Designing a minibinder against an archaeal flavodoxin-like domain-containing protein

Target sequence: MTVGIVYYSRTGNTRAAAQILAEKLKKKQAAVDLIEIEAVKRPGFFTAGRAAMKQLELPVKNTDVDLGKYSSLIVGSPTWGGCCSPFVKTFFSSAKNIKGKKTALFITGGGIPDPQGKPREMMQQSLTNVGVNLSDSFLGLQMKKGSIVVGEQHIDGFVQSILEK

Starting binder: GLSRAQQVEIFKRALAAFFNGKDYDDLDEKDQRKAEKGAERLVDKIQRGEMKPEFKRVLDSPDDDSEELERRVVRAMNNNKEEMLAFIES

In silico complex, binder last:
Amino acid sequence: MTVGIVYYSRTGNTRAAAQILAEKLKKKQAAVDLIEIEAVKRPGFFTAGRAAMKQLELPVKNTDVDLGKYSSLIVGSPTWGGCCSPFVKTFFSSAKNIKGKKTALFITGGGIPDPQGKPREMMQQSLTNVGVNLSDSFLGLQMKKGSIVVGEQHIDGFVQSILEK
Amino acid sequence: GLSRAQQVEIFKRALAAFFNGKDYDDLDEKDQRKAEKGAERLVDKIQRGEMKPEFKRVLDSPDDDSEELERRVVRAMNNNKEEMLAFIES
């Protein structure tokens, strides 16, 4: 089983979460690649939230990425303005060989993740629109200085759900 | 009640969490200054009655737990996203 973890991280917390997930999967003997979405221009403090809330299209450097070799995907985003990052939608608008691919989602936040699930809904909609097979599993993590402060107890179940057939 | 400085402290952390999904302490210096200036402006608008009442109710609560107050402010921001968008565009 080969898992691709696709994520955007402005300042490192989502990257740290992706690395933690990758290590858990490798201990379960999955092959894992980390694929960081690369913004053409990193948005500023308020600009990130504005772009997410307005659902602006923001360009990425890594376009047309072929994800065909992965049996499953994990997709991660930070929370901006109570929404997910628009870079995720942009990346997947050009990604190749993703139709029907089993995909699970996670979000990170520095405070409490939105309990109404708006970032989850936005990511689910974006990924459904490009034809992935969304898992029912969703992981929300509160991050601080690259460490998980809320949500760690849900990681093993999330990882196990990705590995199941 | 909370002093203005205490209110700014809570709101700068909430802005970091809401707009960037970050703990304020994890921001670089430039972003910390933006969060702090935004918090000063937002607190002043709330005290002038220029924001939804939910924000003032958080500031008027006799709760000494700053993490709980931050969570309530972030919830207020999430409940009033259109107002927050207008705030950063003004």

Every structure here, and every gain, loss or tie, was computed rather than measured.

The first candidate, D31Q with G38A, underperformed the starting design in silico. In binder helix 2, Asp31 had formed a salt bridge with target Arg10, whereas neutral Gln31 kept only the packing against target Phe45. Ala38 gained contact with target Phe46. The missing charge was a plausible cost, though the mutations were not separated.

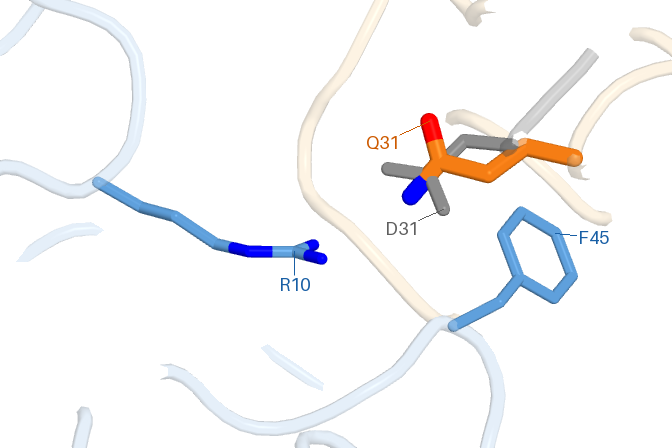
D31Q beside target Arg10 and Phe45, with the old side chain gray, the new one orange and target residues blue. Only one of the repeated predictions is pictured each time, with dashes for its possible hydrogen bonds; some don't hold up in repeat predictions, and the text doesn't count them.

L15F with A35W was far inferior by the score. Binder Leu15 had only grazed target Phe45 and Phe46, while Ala35 rested against Phe45. The variant could not be placed reliably on the target, so crowding by the larger rings remained a guess.

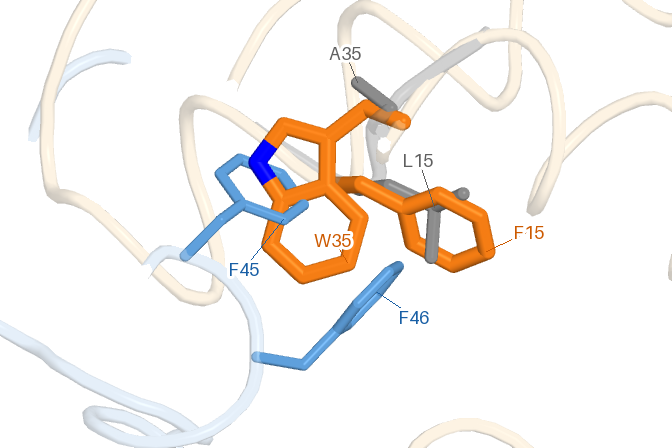
A35W and L15F, overlaid on the earlier pose, near target Phe45 and Phe46.

A candidate combining F18N, K22L and G38Y underperformed heavily. In binder helix 1, Asn18 retained a backbone hydrogen bond to target Gly81 but lacked Phe18's packing against target Met53. Leu22 could not reproduce the lysine's hydrogen bond to target Thr11, and Tyr38 reached target Phe46. Removing a ring from beside a greasy methionine may have contributed.

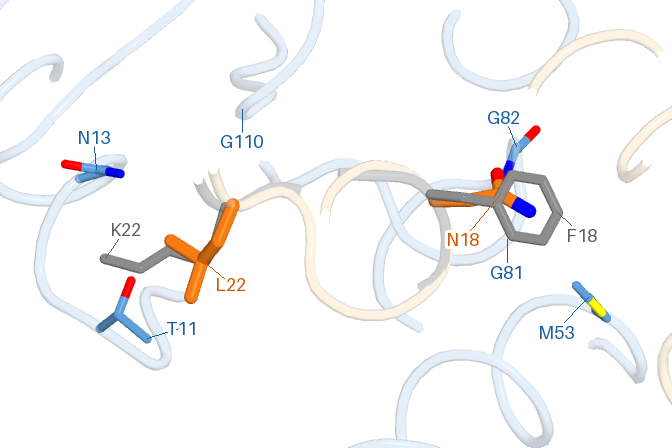
F18N and K22L with target Thr11, Met53, Gly81 and Gly82.

L85H and I88V, both in binder helix 5, together proved far inferior by the score. Leu85 had lain against target Arg50, Met53 and Lys54. His85 kept only Met53 of these, instead touching target Gly49 and hydrogen-bonding to the Gly81 backbone. Val88 held target Phe46 but lost Arg50, and binder Phe18 and Phe19 left Met53. The hydrophobic cluster appeared to loosen.

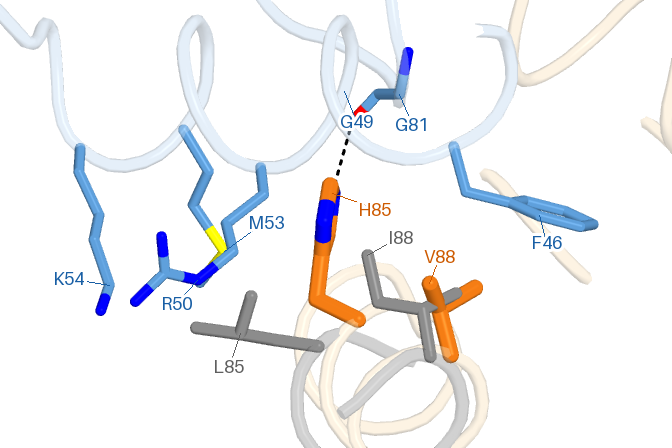
L85H and I88V among target Phe46, Arg50, Met53 and Lys54.

With D25E, R71L and V74D, the binder underperformed by a wide margin in silico. Its Asp25 had brushed target Lys145, Arg71 had leaned on target Ile112, and Val74 had no consistent partner. No dependable complex emerged, and these sparse contacts did not explain why.

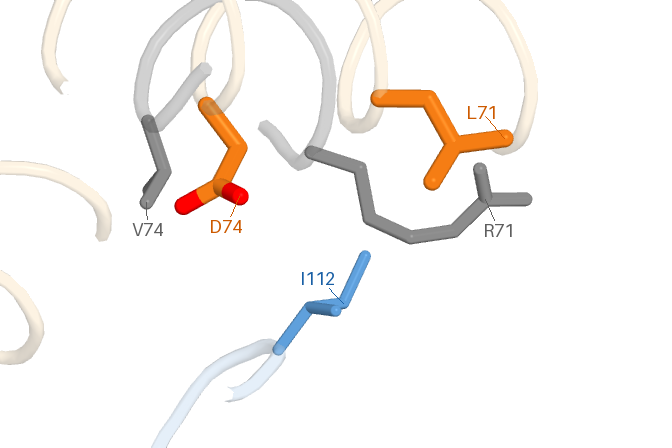
R71L and V74D, overlaid on the earlier pose, near target Ile112.

F19D with I88M was also far inferior. Binder Phe19 had packed against target Phe46, Gly49 and Met53. Asp19 hydrogen-bonded to the backbone of Phe46 and Gly49 but gave up Met53, while Met88 spread onto Gly49 and Met53. Binder Asn20 lost its hold on target Phe45. A charge in this largely nonpolar patch probably cost more in shed water than its hydrogen bonds repaid.

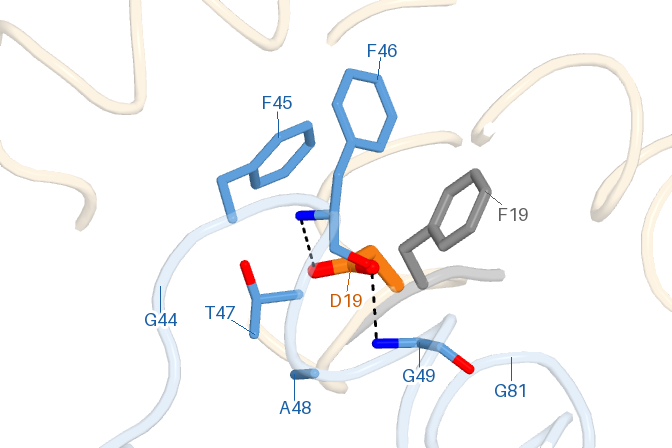
F19D beside target Phe45, Phe46 and Gly49.

The pair L15K and N20H underperformed severely in silico. Binder Asn20 had touched target Phe45 and hydrogen-bonded to its backbone, with Leu15 at the edge of the same aromatic patch. A charged lysine or a rigid histidine ring might have fitted poorly, but the modelled placement was too uncertain to tell.

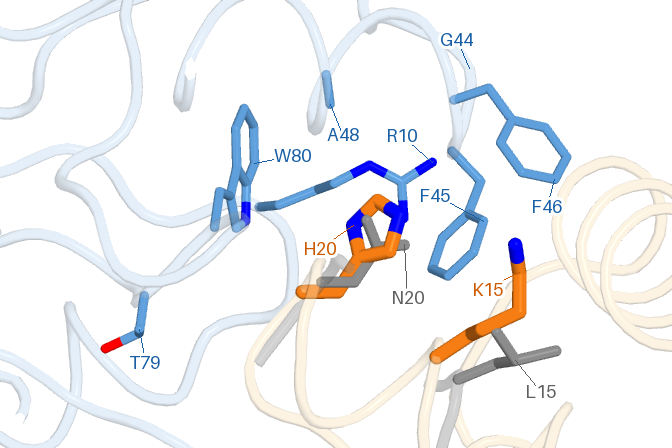
N20H and L15K near target Arg10, Phe45, Phe46 and Trp80.

K34E, L85F and E89L gave a far inferior candidate. Binder Glu34 added target Phe46 to the existing Phe45 contact, and Phe85 kept the leucine's partners. Leu89, however, could not replace Glu89's salt bridges to target Arg50 and Lys54. A hydrophobic group facing these charges was one possible cause, and extra bulk at position 85 another.

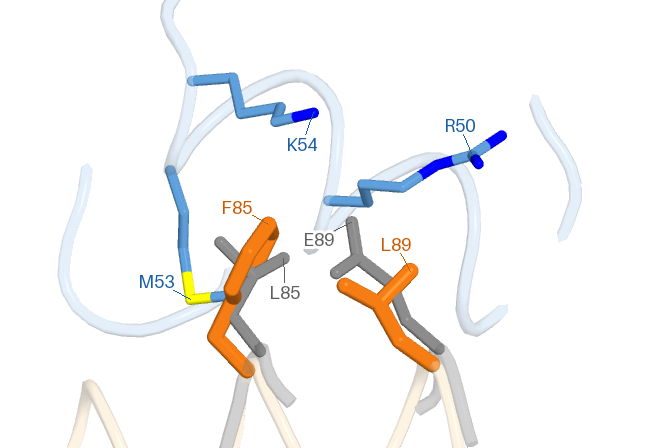
L85F and E89L facing target Arg50, Met53 and Lys54.

V74A with I88K underperformed greatly. Binder Val74 had made no lasting target contact, but Ile88 had sat against target Phe46 and Arg50. A lysine there would put positive charge beside an arginine, although no trustworthy pose was available to support that explanation.

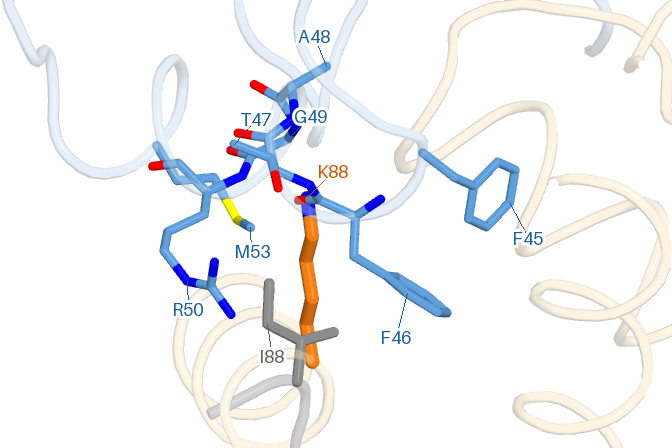
I88K, overlaid on the earlier pose, near target Phe46 and Arg50.

G21A with E89Q was about level with the starting design, which remained the best design so far. Binder Gly21, in a loop, had made backbone hydrogen bonds to target Thr79 and Gly110. Ala21 instead bonded to target Asn13 and touched Gly109. Gln89 traded the salt bridges for a hydrogen bond to target Arg50. The new contacts may have offset the losses.

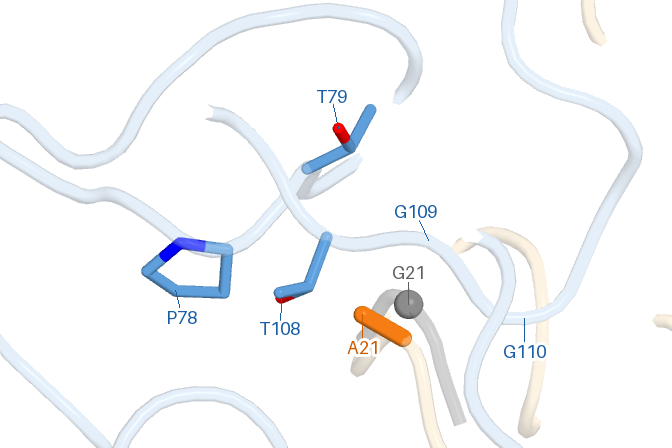
G21A beside target Thr79, Gly109 and Gly110.

K22A with K30E outperformed the starting design in silico and became the best design so far. Binder Ala22 gave up the hydrogen bond to target Thr11, and position 30 had no steady contact before or after. Nearby, binder Asp25, Asp26 and Asp28 gained interactions with target Lys144, Asn13 and Arg42, respectively. A more negative binder plausibly suited this basic surface.

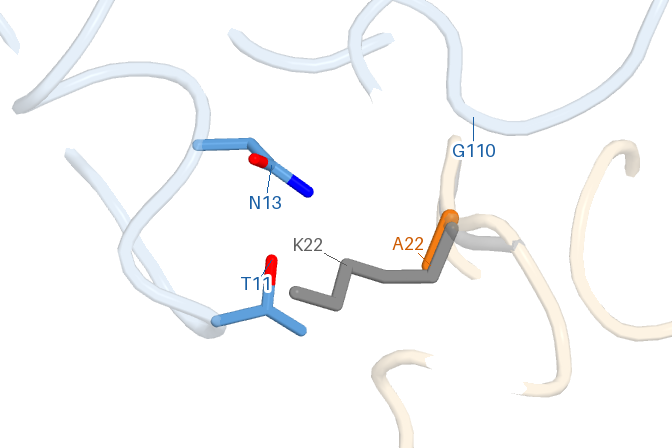
K22A near target Thr11, Asn13 and Gly110.

Added to that design, N20I and I88V were superior by the score and were carried forward. Binder Asn20 had been hydrogen-bonding to target Arg10, Phe45 and Trp80, and Ile20 packed against those residues instead. Binder Ala17 gained target Gly110, and Phe19 gained Phe45. The aromatic surroundings seemed to suit a branched hydrophobic group. Val88 kept both target Phe46 and Arg50 this time, suggesting that the earlier failure with L85H owed more to the histidine.

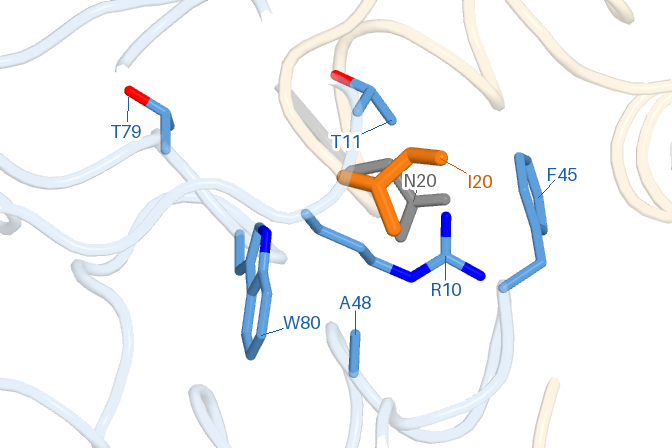
N20I among target Arg10, Phe45 and Trp80.

D31W with E89Q badly underperformed the best design so far. Binder Asp31 had by then been bridging target Arg10 and Arg42. Trp31 lay against Arg10, Gly44 and Phe45 without balancing either charge, and Gln89 scarcely reached target Arg50 and Lys54. Since E89Q had appeared in a level candidate, suspicion fell mainly on position 31, where glutamine had also accompanied a decline.

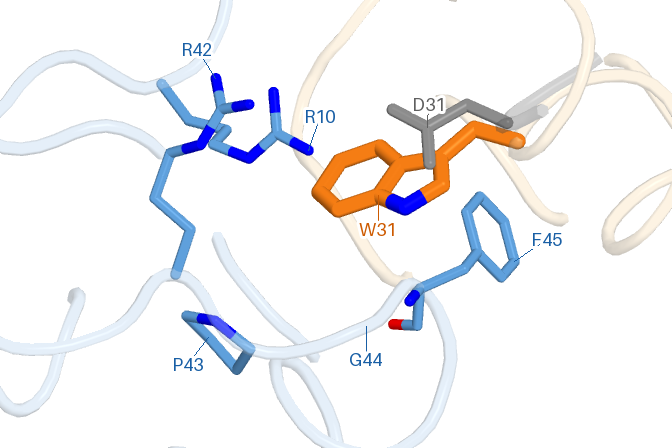
D31W beside target Arg10, Arg42 and Phe45.

A35M with L85Q was far inferior by the score. Binder Met35 touched target Phe45, as alanine had. Gln85 kept target Met53 but lost Arg50 and Lys54, and binder Val88 also left Arg50. Leucine's compact nonpolar shape seemed to fit the methionine and the hydrocarbon stems of these basic residues best, though each replacement had come with other mutations.

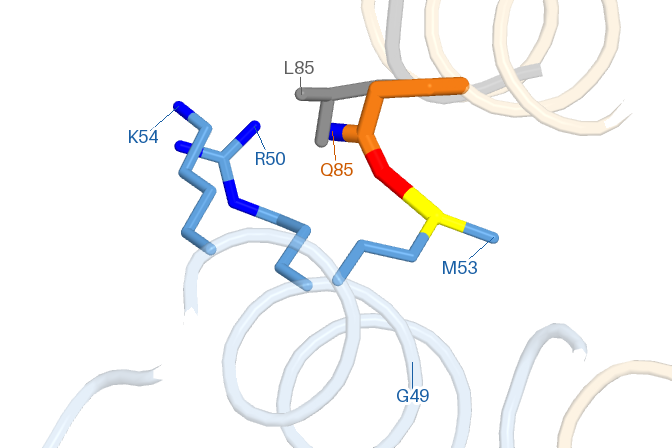
L85Q facing target Arg50, Met53 and Lys54.

D23A, K34A and E89D together outperformed the best design so far and were kept. Binder Ala23 lost the salt bridge to target Lys144 but still touched it, Ala34 stayed against target Phe45, and the shorter Asp89 paired with target Arg50 but not Lys54. Binder Glu30 gained a salt bridge to target Arg42, and Phe18 gained packing and a backbone hydrogen bond with target Gly82. Shorter side chains may have let the binder settle better, but no single mutation could be credited.

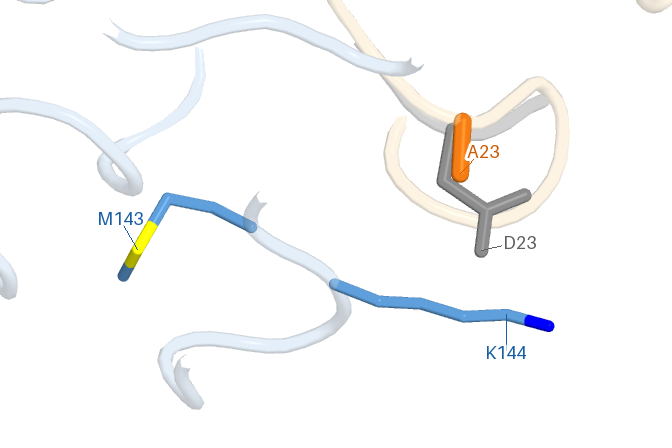
D23A beside target Met143 and Lys144.

The overall best design carried N20I, K22A, D23A, K30E, K34A, I88V and E89D. It far outperformed the start in silico, and its interface was predicted with confidence.

Final binder: GLSRAQQVEIFKRALAAFFIGAAYDDLDEEDQRAAEKGAERLVDKIQRGEMKPEFKRVLDSPDDDSEELERRVVRAMNNNKEEMLAFVDS

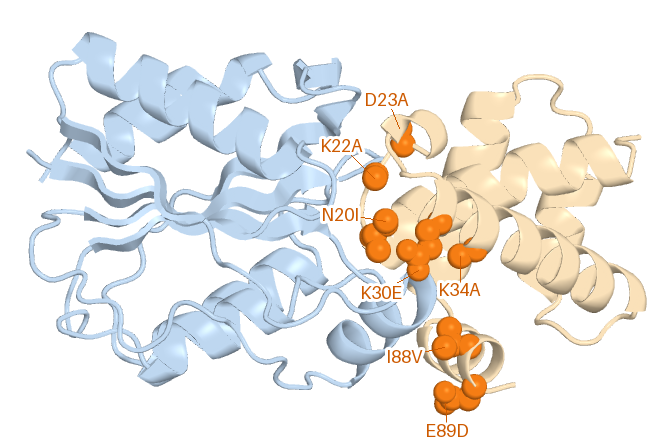
The whole final complex, with the target pale blue, the binder pale orange and side chains that differ from the start as orange spheres.

For this target, the predictions favored a hydrophobic center with an acidic rim. At the center, binder Phe18 and Phe19 covered target Met53, Phe45 and Phe46, while Ile20, Leu85 and Val88 supplied aliphatic packing. The binder backbone at positions 18, 19 and 21 hydrogen-bonded to the target loops around Gly81 and Gly110, and alanine sufficed at 22, 23, 34 and 35. At the rim, binder Asp28, Glu30 and especially Asp31 met target Arg42, with Asp31 also holding Arg10, and Asp89 met Arg50.

With the caution that mutations always came in groups, the predictions argued against polar or charged replacements at binder positions 18, 19 and 85, lysine at 88, bulk at 35, leucine at 89 and loss of the acid at 31.